The surface this nanobody covers on UPF0225 protein A5662_02430, from Actinomycetes, spans strands, helices and loops, mixing aromatic and aliphatic side chains with charged ones.

Target: MSATDECPCGSGEQFGRCCLPLHAGERQAATAEELMRSRYSAYAVGDLDYVWRTWHPRTRPETLNPSDDVWTGLEILDAVAGQPDDDMGVVEFRAHYRRNRRTGVVHERSRFAVRARRWLYVDGELFA

Starting nanobody: ELQLVESGGGLVQAGGSLTVSCAASGRTRIGSIMGWSRQAPGKERELVAGIAPFGLTFYADTVKGRFTISRDNAKNTLYLQMNSLKPEDTAMYYCAAARDFYDKDEVLYWGQGTQVTVSG

In silico complex, binder last:
């Protein structure tokens, strides 16, 4: 993934001016939605360190093993709270993928919380 | 409400293989992390393996390389393939789903368990 490629998160911005600075630690997500988009981009480019670092310590696994899924799109369906002055937020989304020549969708309503002035992913609920 | 029903437990010889499955049913949402825990007699439940919605997996050190967790989202079914089984793997195996990890006393849905006994 080049910095001049379109960001996987679907913002319409170049990766280098969208999610890459967050992955690099140069900037923090200002909102829960921005965090969700940046974590999706991290999944799409295979940056599991960013996924782990932005996962709430109380809920994250100690280690993570990659999946073979290829992430092909993100739709944000709803965002509740999660603004810069909030301490929690909810983002509902659909993440599209391809696995072994089949397509699939992860539809999740995810919770985010602020800890030490940083937005972190906490957990979520999957929809069928 | 979410119901978790395990199946596939049984007796198996050391070195053998066994697959257990967990069917999730009901009208409620499934937690974002599903997994397997086990409890041997006289011991605390321990996490064995888990799978997150984006397909990321994690395993206890004692089962790495021998056990494989997978999830069929279309069927709401979780699988644990257990290979190279040892007598110390003998335990009641519980399927679990977590909707909320903020409350220590909440949020794991548990199945009733399926017994795996490894002899020999």
């Amino acid at each position: 993934m080049s910095a001049t490629d379109e960001c996987p998160c679907g913002s319409g911005e170049q990766f280098g001016r969208c999610c890459l600075p967050l992955h690099a630690g140069e900037r923090q997500a200002a909102t829960a939605e921005e965090l969700m988009r940046s974590r999706y981009s991290a999944y799409a480019v295979g940056d599991l360190d960013y996924v782990w670092r932005t996962w709430h310590p109380r809920t994250r696994p100690e280690t993570l093993n990659p999946s073979d899924d290829v992430w092909t799109g993100l739709e944000i369906l709803d965002a509740v709270a999660g603004q810069p002055d909030d301490d929690m937020g909810v983002v509902e989304f659909r993440a599209h993928y391809r696995r072994n020549r089949r397509t699939g969708v992860v539809h999740e309503r995810s919770r985010f919380a602020v800890r030490a002035r940083r937005w972190l992913y906490v957990d979520g609920e999957l929809f069928a | 409400e979410l119901q978790l029903v395990e199946s596939g437990g049984g007796l198996v010889q050391a070195g053998g293989s066994l697959t257990v499955s967990c069917a999730a049913s009901g009208r409620t949402r499934i937690g974002s992390i599903m997994g397997w825990s086990r409890q041997a007699p006289g011991k605390e439940r321990e996490l064995v393996a888990g799978i997150a919605p984006f397909g990321l997996t994690f395993y206890a050190d004692t089962v790495k390389g021998r056990f494989t967790i997978s999830r069929d989202n279309a069927k709401n079914t979780l699988y644990l393939q257990m290979n190279s089984l040892k007598p110390e793997d003998t335990a009641m195996y519980y399927c679990a789903a977590a909707r909320d990890f903020y409350d220590k006393d909440e949020v794991l849905y548990w199945g009733q368990g399926t017994q795996v006994t490894v002899s020999g």

All structures here are predicted, and every binding outcome is computed from them, not measured. Numbering is sequential along each chain, not by an antibody scheme. Mutated residues belong to the binder and their contact partners to the target. Each design is compared with the parent, the best so far.

Problem: Arg29 pairs with Glu125 and touches Phe127 near Arg109; Phe54 contacts Tyr40, Tyr43, Trp71, Phe93 and Ala95. What follows from mutating arginine 29 to serine and phenylalanine 54 to methionine?

Solution: Computed binding goes up, and this design becomes the parent. Ser29 makes little contact, while Met54 trades Tyr40 for Val106. Relieved charge repulsion or more adaptable packing could be responsible.

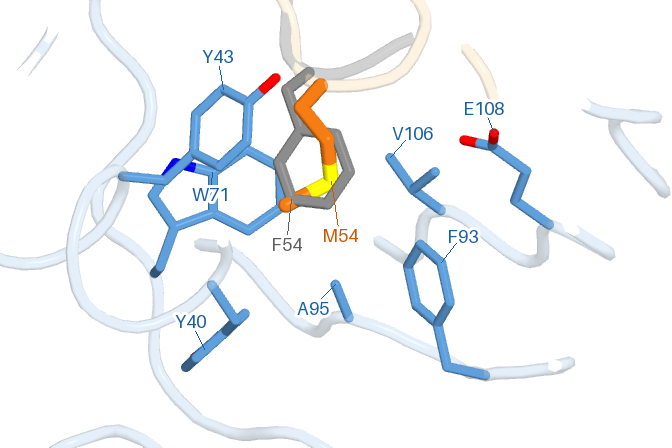
Phenylalanine 54 to methionine near target Tyr43, Trp71 and Val106, with the old side chain gray, the new orange and the target blue. The close-ups each come from a single predicted structure, whose polar contacts are dashed; the text follows the consensus of the predictions, so the two can differ.

Problem: Ser29 grazes Glu125 and Leu126; Pro53 rests against Glu108 and Leu126. How do serine 29 to threonine and proline 53 to methionine fare?

Solution: They are expected to hurt. Thr29 reaches Phe127 and Met53 meets Phe93 and Glu108, but losing proline may loosen the binder's CDR2 loop.

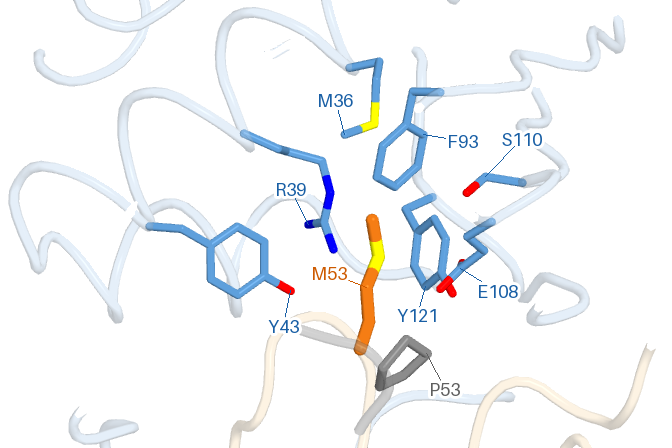
Proline 53 to methionine near target Phe93 and Glu108.

Problem: Ala52 brushes Trp55; Tyr102 lies against Pro61 and Glu62. What about alanine 52 to aspartate with tyrosine 102 to asparagine?

Solution: The pair is predicted to stabilize the complex and is kept. Asp52 touches Trp55 and hydrogen-bonds to Tyr43, while Asn102 bonds to the backbone of Arg58, Thr59 and Arg60. Binder Ile33 also gains contact with Trp55. The added hydrogen bonds plausibly anchor both loops.

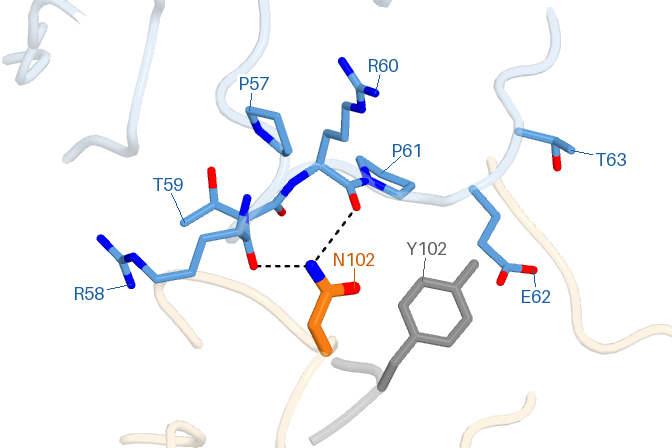
Tyrosine 102 to asparagine near target Arg58, Thr59 and Arg60.

Problem: Ile30 shares a backbone hydrogen bond with Leu126; Leu56 nestles among Tyr43, Leu48, Val51, Leu64 and Pro66. What comes of isoleucine 30 to arginine and leucine 56 to lysine?

Solution: The design is far less likely to bind, by the model. No reliable placement emerges, though burying lysine's charge among hydrophobic residues is a plausible cost.

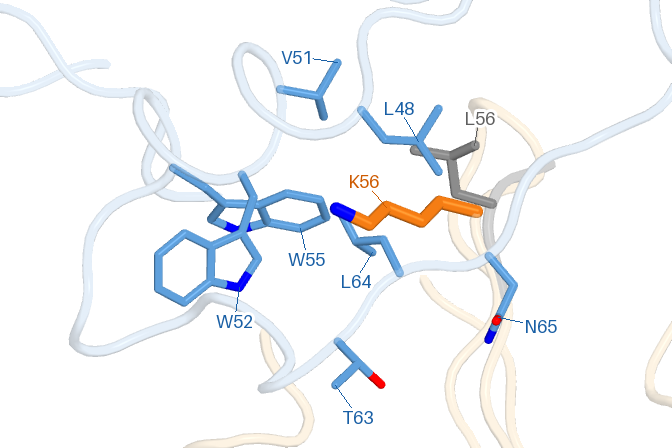
Leucine 56 to lysine, overlaid on the parent's pose, near target Leu48, Val51 and Leu64.

Problem: Beside Leu56 in that hydrophobic patch, Thr57 hydrogen-bonds through its backbone to Asn65. What do leucine 56 to phenylalanine and threonine 57 to aspartate do?

Solution: Computed binding drops sharply, leaving no trustworthy pose. Aspartate may disfavor the extended backbone that pairs with Asn65, but neither mutation is tested alone.

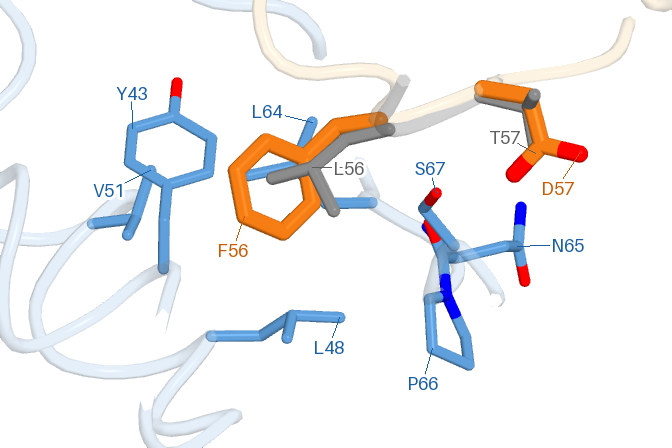
Leucine 56 to phenylalanine and threonine 57 to aspartate, overlaid on the parent's pose, near target Tyr43 and Asn65.

Problem: Asp52 and Leu56 both meet Tyr43, by hydrogen bonding and packing respectively. How do aspartate 52 to leucine and leucine 56 to valine compare?

Solution: They are expected to reduce affinity greatly. Leu52 keeps Trp55 but cannot bond to Tyr43, and Val56 reaches only Tyr43. The missing bond may matter, as may several contacts lost from the binder's CDR1.

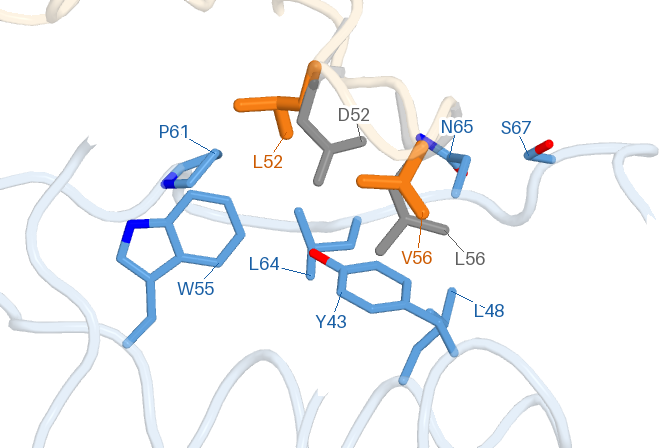
Aspartate 52 to leucine and leucine 56 to valine near target Tyr43 and Trp55.

Problem: Asp52 links Tyr43 and Trp55, while Thr57 holds Asn65. What happens with aspartate 52 to phenylalanine and threonine 57 to tyrosine?

Solution: Strong destabilization is predicted. Phe52 adds Pro61 and Tyr57 bonds to Pro66, but the Tyr43 bond disappears, as do two made by binder Asn102. The rings may displace neighboring contacts.

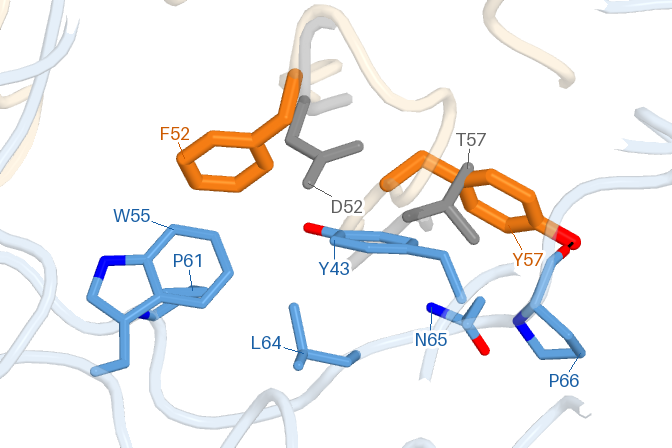
Aspartate 52 to phenylalanine and threonine 57 to tyrosine near target Trp55 and Asn65.

Problem: Gly55 skims Asn65, Pro66 and Ser67; Leu56 occupies the hydrophobic patch. What results from glycine 55 to leucine and leucine 56 to phenylalanine?

Solution: Computed binding is about unchanged, so the parent stays. Leu55 reaches Asp69, Trp71 and Tyr97, and Phe56 retains Tyr43, Leu48 and Pro66. Losses at binder Ile30, Met54 and Asn102 may offset the gains.

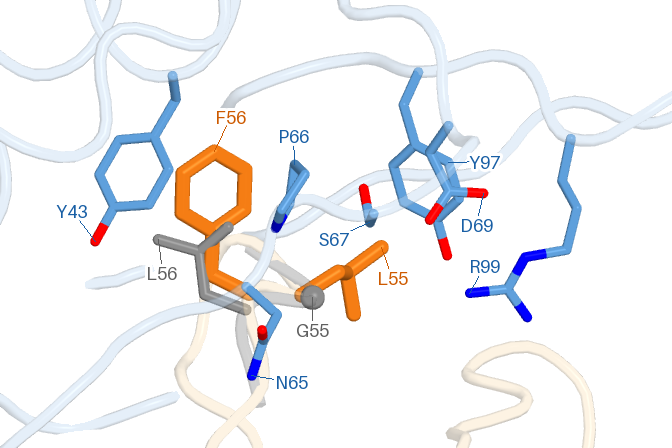
Glycine 55 to leucine and leucine 56 to phenylalanine near target Tyr43, Asp69 and Tyr97.

Problem: Thr57 pairs with Asn65, and Phe58 leans on Pro61. How does the design respond to threonine 57 to asparagine and phenylalanine 58 to tyrosine?

Solution: By the model, it is much less likely to bind. Local contacts survive and Asn57 adds a bond to Pro66, but CDR1 loses contacts with Glu125, Leu126 and Phe127. Nothing nearby explains that distant loss.

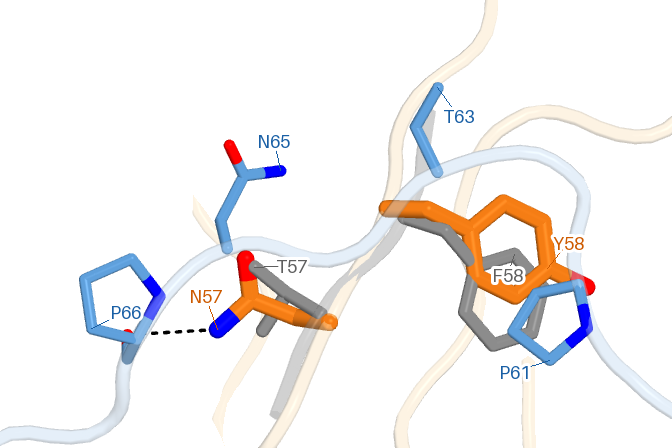
Threonine 57 to asparagine and phenylalanine 58 to tyrosine near target Pro61 and Asn65.

Problem: Starting from the same Asn65 and Pro61 contacts, what about threonine 57 to glutamine and phenylalanine 58 to histidine?

Solution: Computed binding goes down, although both contacts persist and His58 bonds to Thr63. Threonine's preference for extended backbone, or phenylalanine's hydrophobic face, may be worth more.

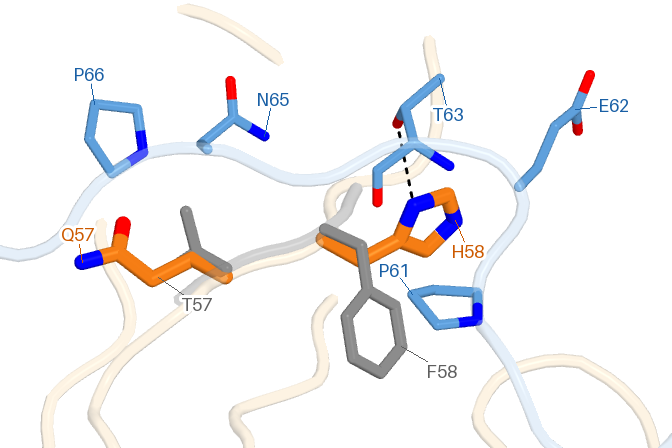
Threonine 57 to glutamine and phenylalanine 58 to histidine near target Pro61, Thr63 and Asn65.

Problem: In CDR3, Arg99 forms salt bridges with Asp123 and Glu125 near Arg111; Asn102 bonds to the backbone from Arg58 to Arg60. What follows from arginine 99 to asparagine and asparagine 102 to aspartate?

Solution: Reduced affinity is expected. Neither replacement keeps a stable contact, probably because asparagine lacks arginine's reach and charge, and aspartate cannot donate hydrogen bonds to backbone carbonyls.

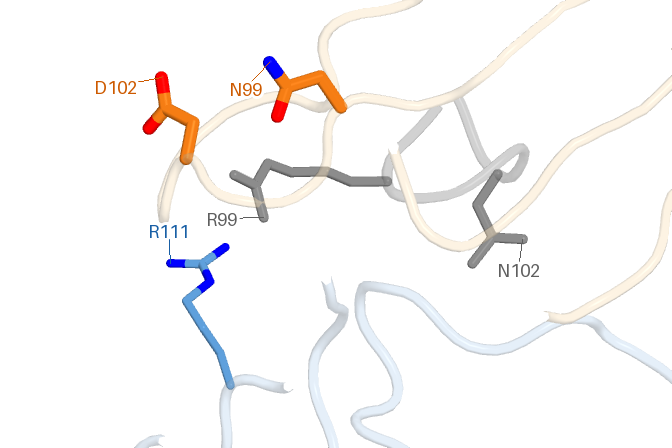
Arginine 99 to asparagine and asparagine 102 to aspartate, with target Arg111 and the parent overlaid on the new pose.

Problem: Asp100 touches Thr59, while Glu106 has no lasting partner. What do aspartate 100 to serine and glutamate 106 to aspartate do?

Solution: They are expected to enhance affinity and are carried forward. Ser100 keeps Thr59, and Asp106 forms a salt bridge with Arg58. The shorter acid may position its charge better, outweighing binder Asn102's lost bond to Thr59, though serine could also contribute.

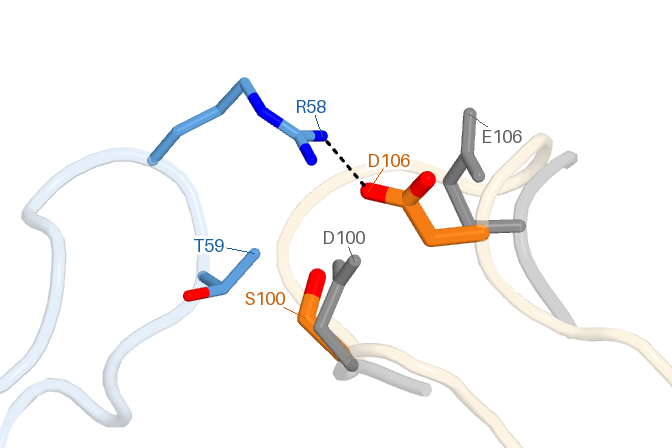
Aspartate 100 to serine and glutamate 106 to aspartate near target Arg58 and Thr59.

Problem: Pro53 touches Leu126; Leu56 contacts Tyr43, Leu48, Leu64 and Pro66. How do proline 53 to alanine and leucine 56 to alanine fare?

Solution: Predicted binding holds roughly level, and the parent remains. Ala53 still meets Leu126, while Ala56 only brushes its neighbors. The contacts do not explain why the lost packing costs so little.

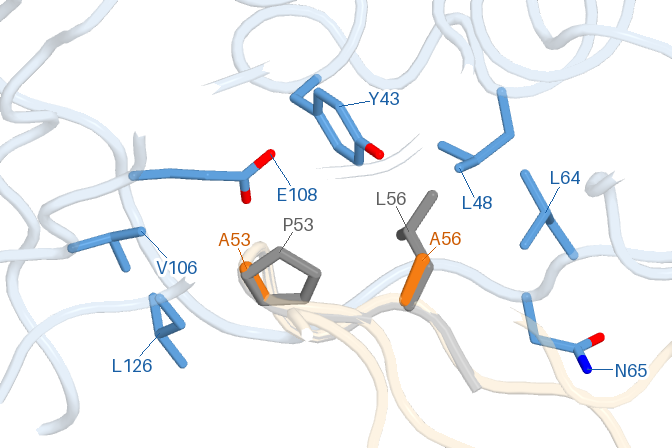
Proline 53 to alanine and leucine 56 to alanine near target Leu126, Tyr43 and Leu48.

Problem: Ser32 hydrogen-bonds to Tyr121 and Gly124, and Phe58 covers Pro61. What comes of serine 32 to histidine and phenylalanine 58 to leucine?

Solution: The pair is expected to hurt badly. Leu58 keeps Pro61, but His32 exchanges serine's bonds for packing against Trp55, Tyr121 and Asp123. Its ring probably prevents close backbone pairing.

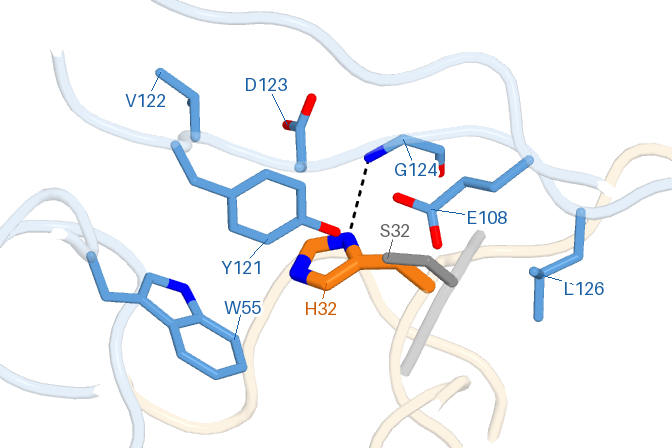
Serine 32 to histidine near target Trp55, Tyr121 and Gly124.

Problem: Pro53 sits against Leu126 and Ser100 against Thr59. What happens with proline 53 to tryptophan and serine 100 to histidine?

Solution: Computed binding falls steeply. Trp53 adds Met36, Phe93, Val106, Glu108 and Tyr121, and His100 bonds to Asp123. However, binder Met54 loses Ala95 and Val106, and binder Arg99 its Asp123 bridge, suggesting that the newcomers crowd their neighbors.

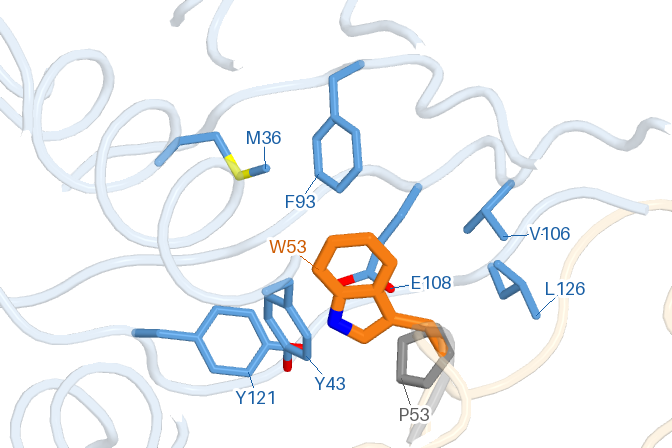
Proline 53 to tryptophan near target Met36, Phe93 and Val106.

Problem: With Pro53 on Leu126 and Leu56 in the hydrophobic patch, what about proline 53 to tryptophan plus leucine 56 to tyrosine?

Solution: This is predicted to destabilize the complex greatly. Both rings pack extensively, yet binder Met54 again loses Ala95 and Val106. The repetition points to crowding by tryptophan without proving it.

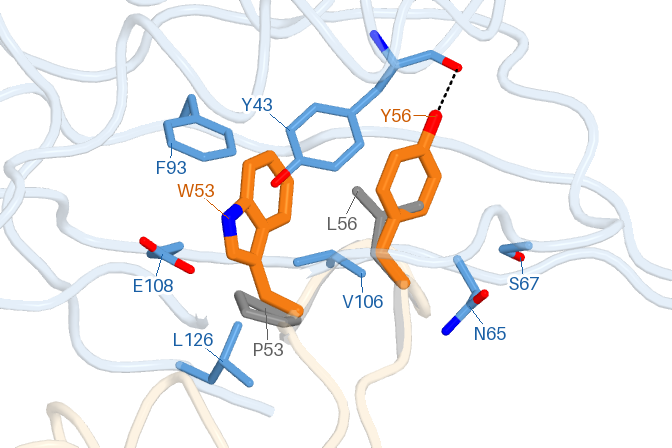
Proline 53 to tryptophan and leucine 56 to tyrosine near target Tyr43, Phe93 and Val106.

Problem: Thr28 shares a backbone bond with Ala128; Met54 lies among Tyr40, Tyr43, Trp71, Ala95 and Val106. What results from threonine 28 to isoleucine and methionine 54 to asparagine?

Solution: Binding becomes far less likely, by the model, and the pose is uncertain. A short polar amide probably suits this hydrophobic pocket poorly, though Ile28 may share the blame.

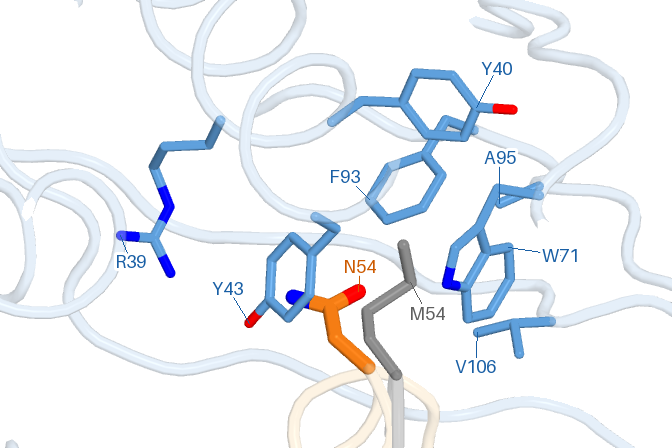
Methionine 54 to asparagine, overlaid on the parent's pose, near target Tyr40, Tyr43 and Trp71.

The best design carries Ser29, Asp52, Met54, Ser100, Asn102 and Asp106. Its interface is confidently modelled, and its computed binding far exceeds that of the starting nanobody.

Final sequence: ELQLVESGGGLVQAGGSLTVSCAASGRTSIGSIMGWSRQAPGKERELVAGIDPMGLTFYADTVKGRFTISRDNAKNTLYLQMNSLKPEDTAMYYCAAARSFNDKDDVLYWGQGTQVTVSG

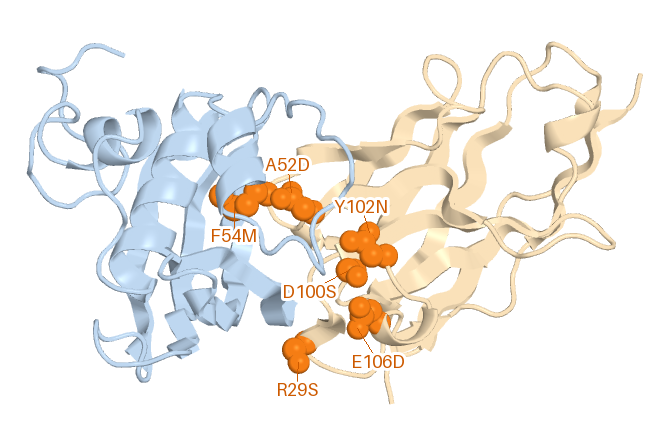
The final complex, with the target pale blue, the binder pale orange and side chains that differ from the start as orange spheres.

Because mutations come in pairs, preferences at single positions remain inferences. In the binder's CDR2, the predictions favor a flexible hydrophobe at 54 for the target's aromatic pocket, a small neighbor at 53, aspartate at 52 to bond with Tyr43, and Thr57 and Phe58 against Asn65 and Pro61. Leucine suits 56, although alanine and phenylalanine are tolerated in some pairings.

Around this core, they favor polar anchors on the binder: serine at 29 and 32 along the target's last strand, Arg99 facing Asp123, Asn102 bonding to target backbone, and Ser100 with Asp106 beside Thr59 and Arg58. They argue against bulk at 32, 52 and 53, and against polar or charged side chains at the hydrophobic sites of 54 and 56. Extra contacts are not expected to help when they displace these anchors.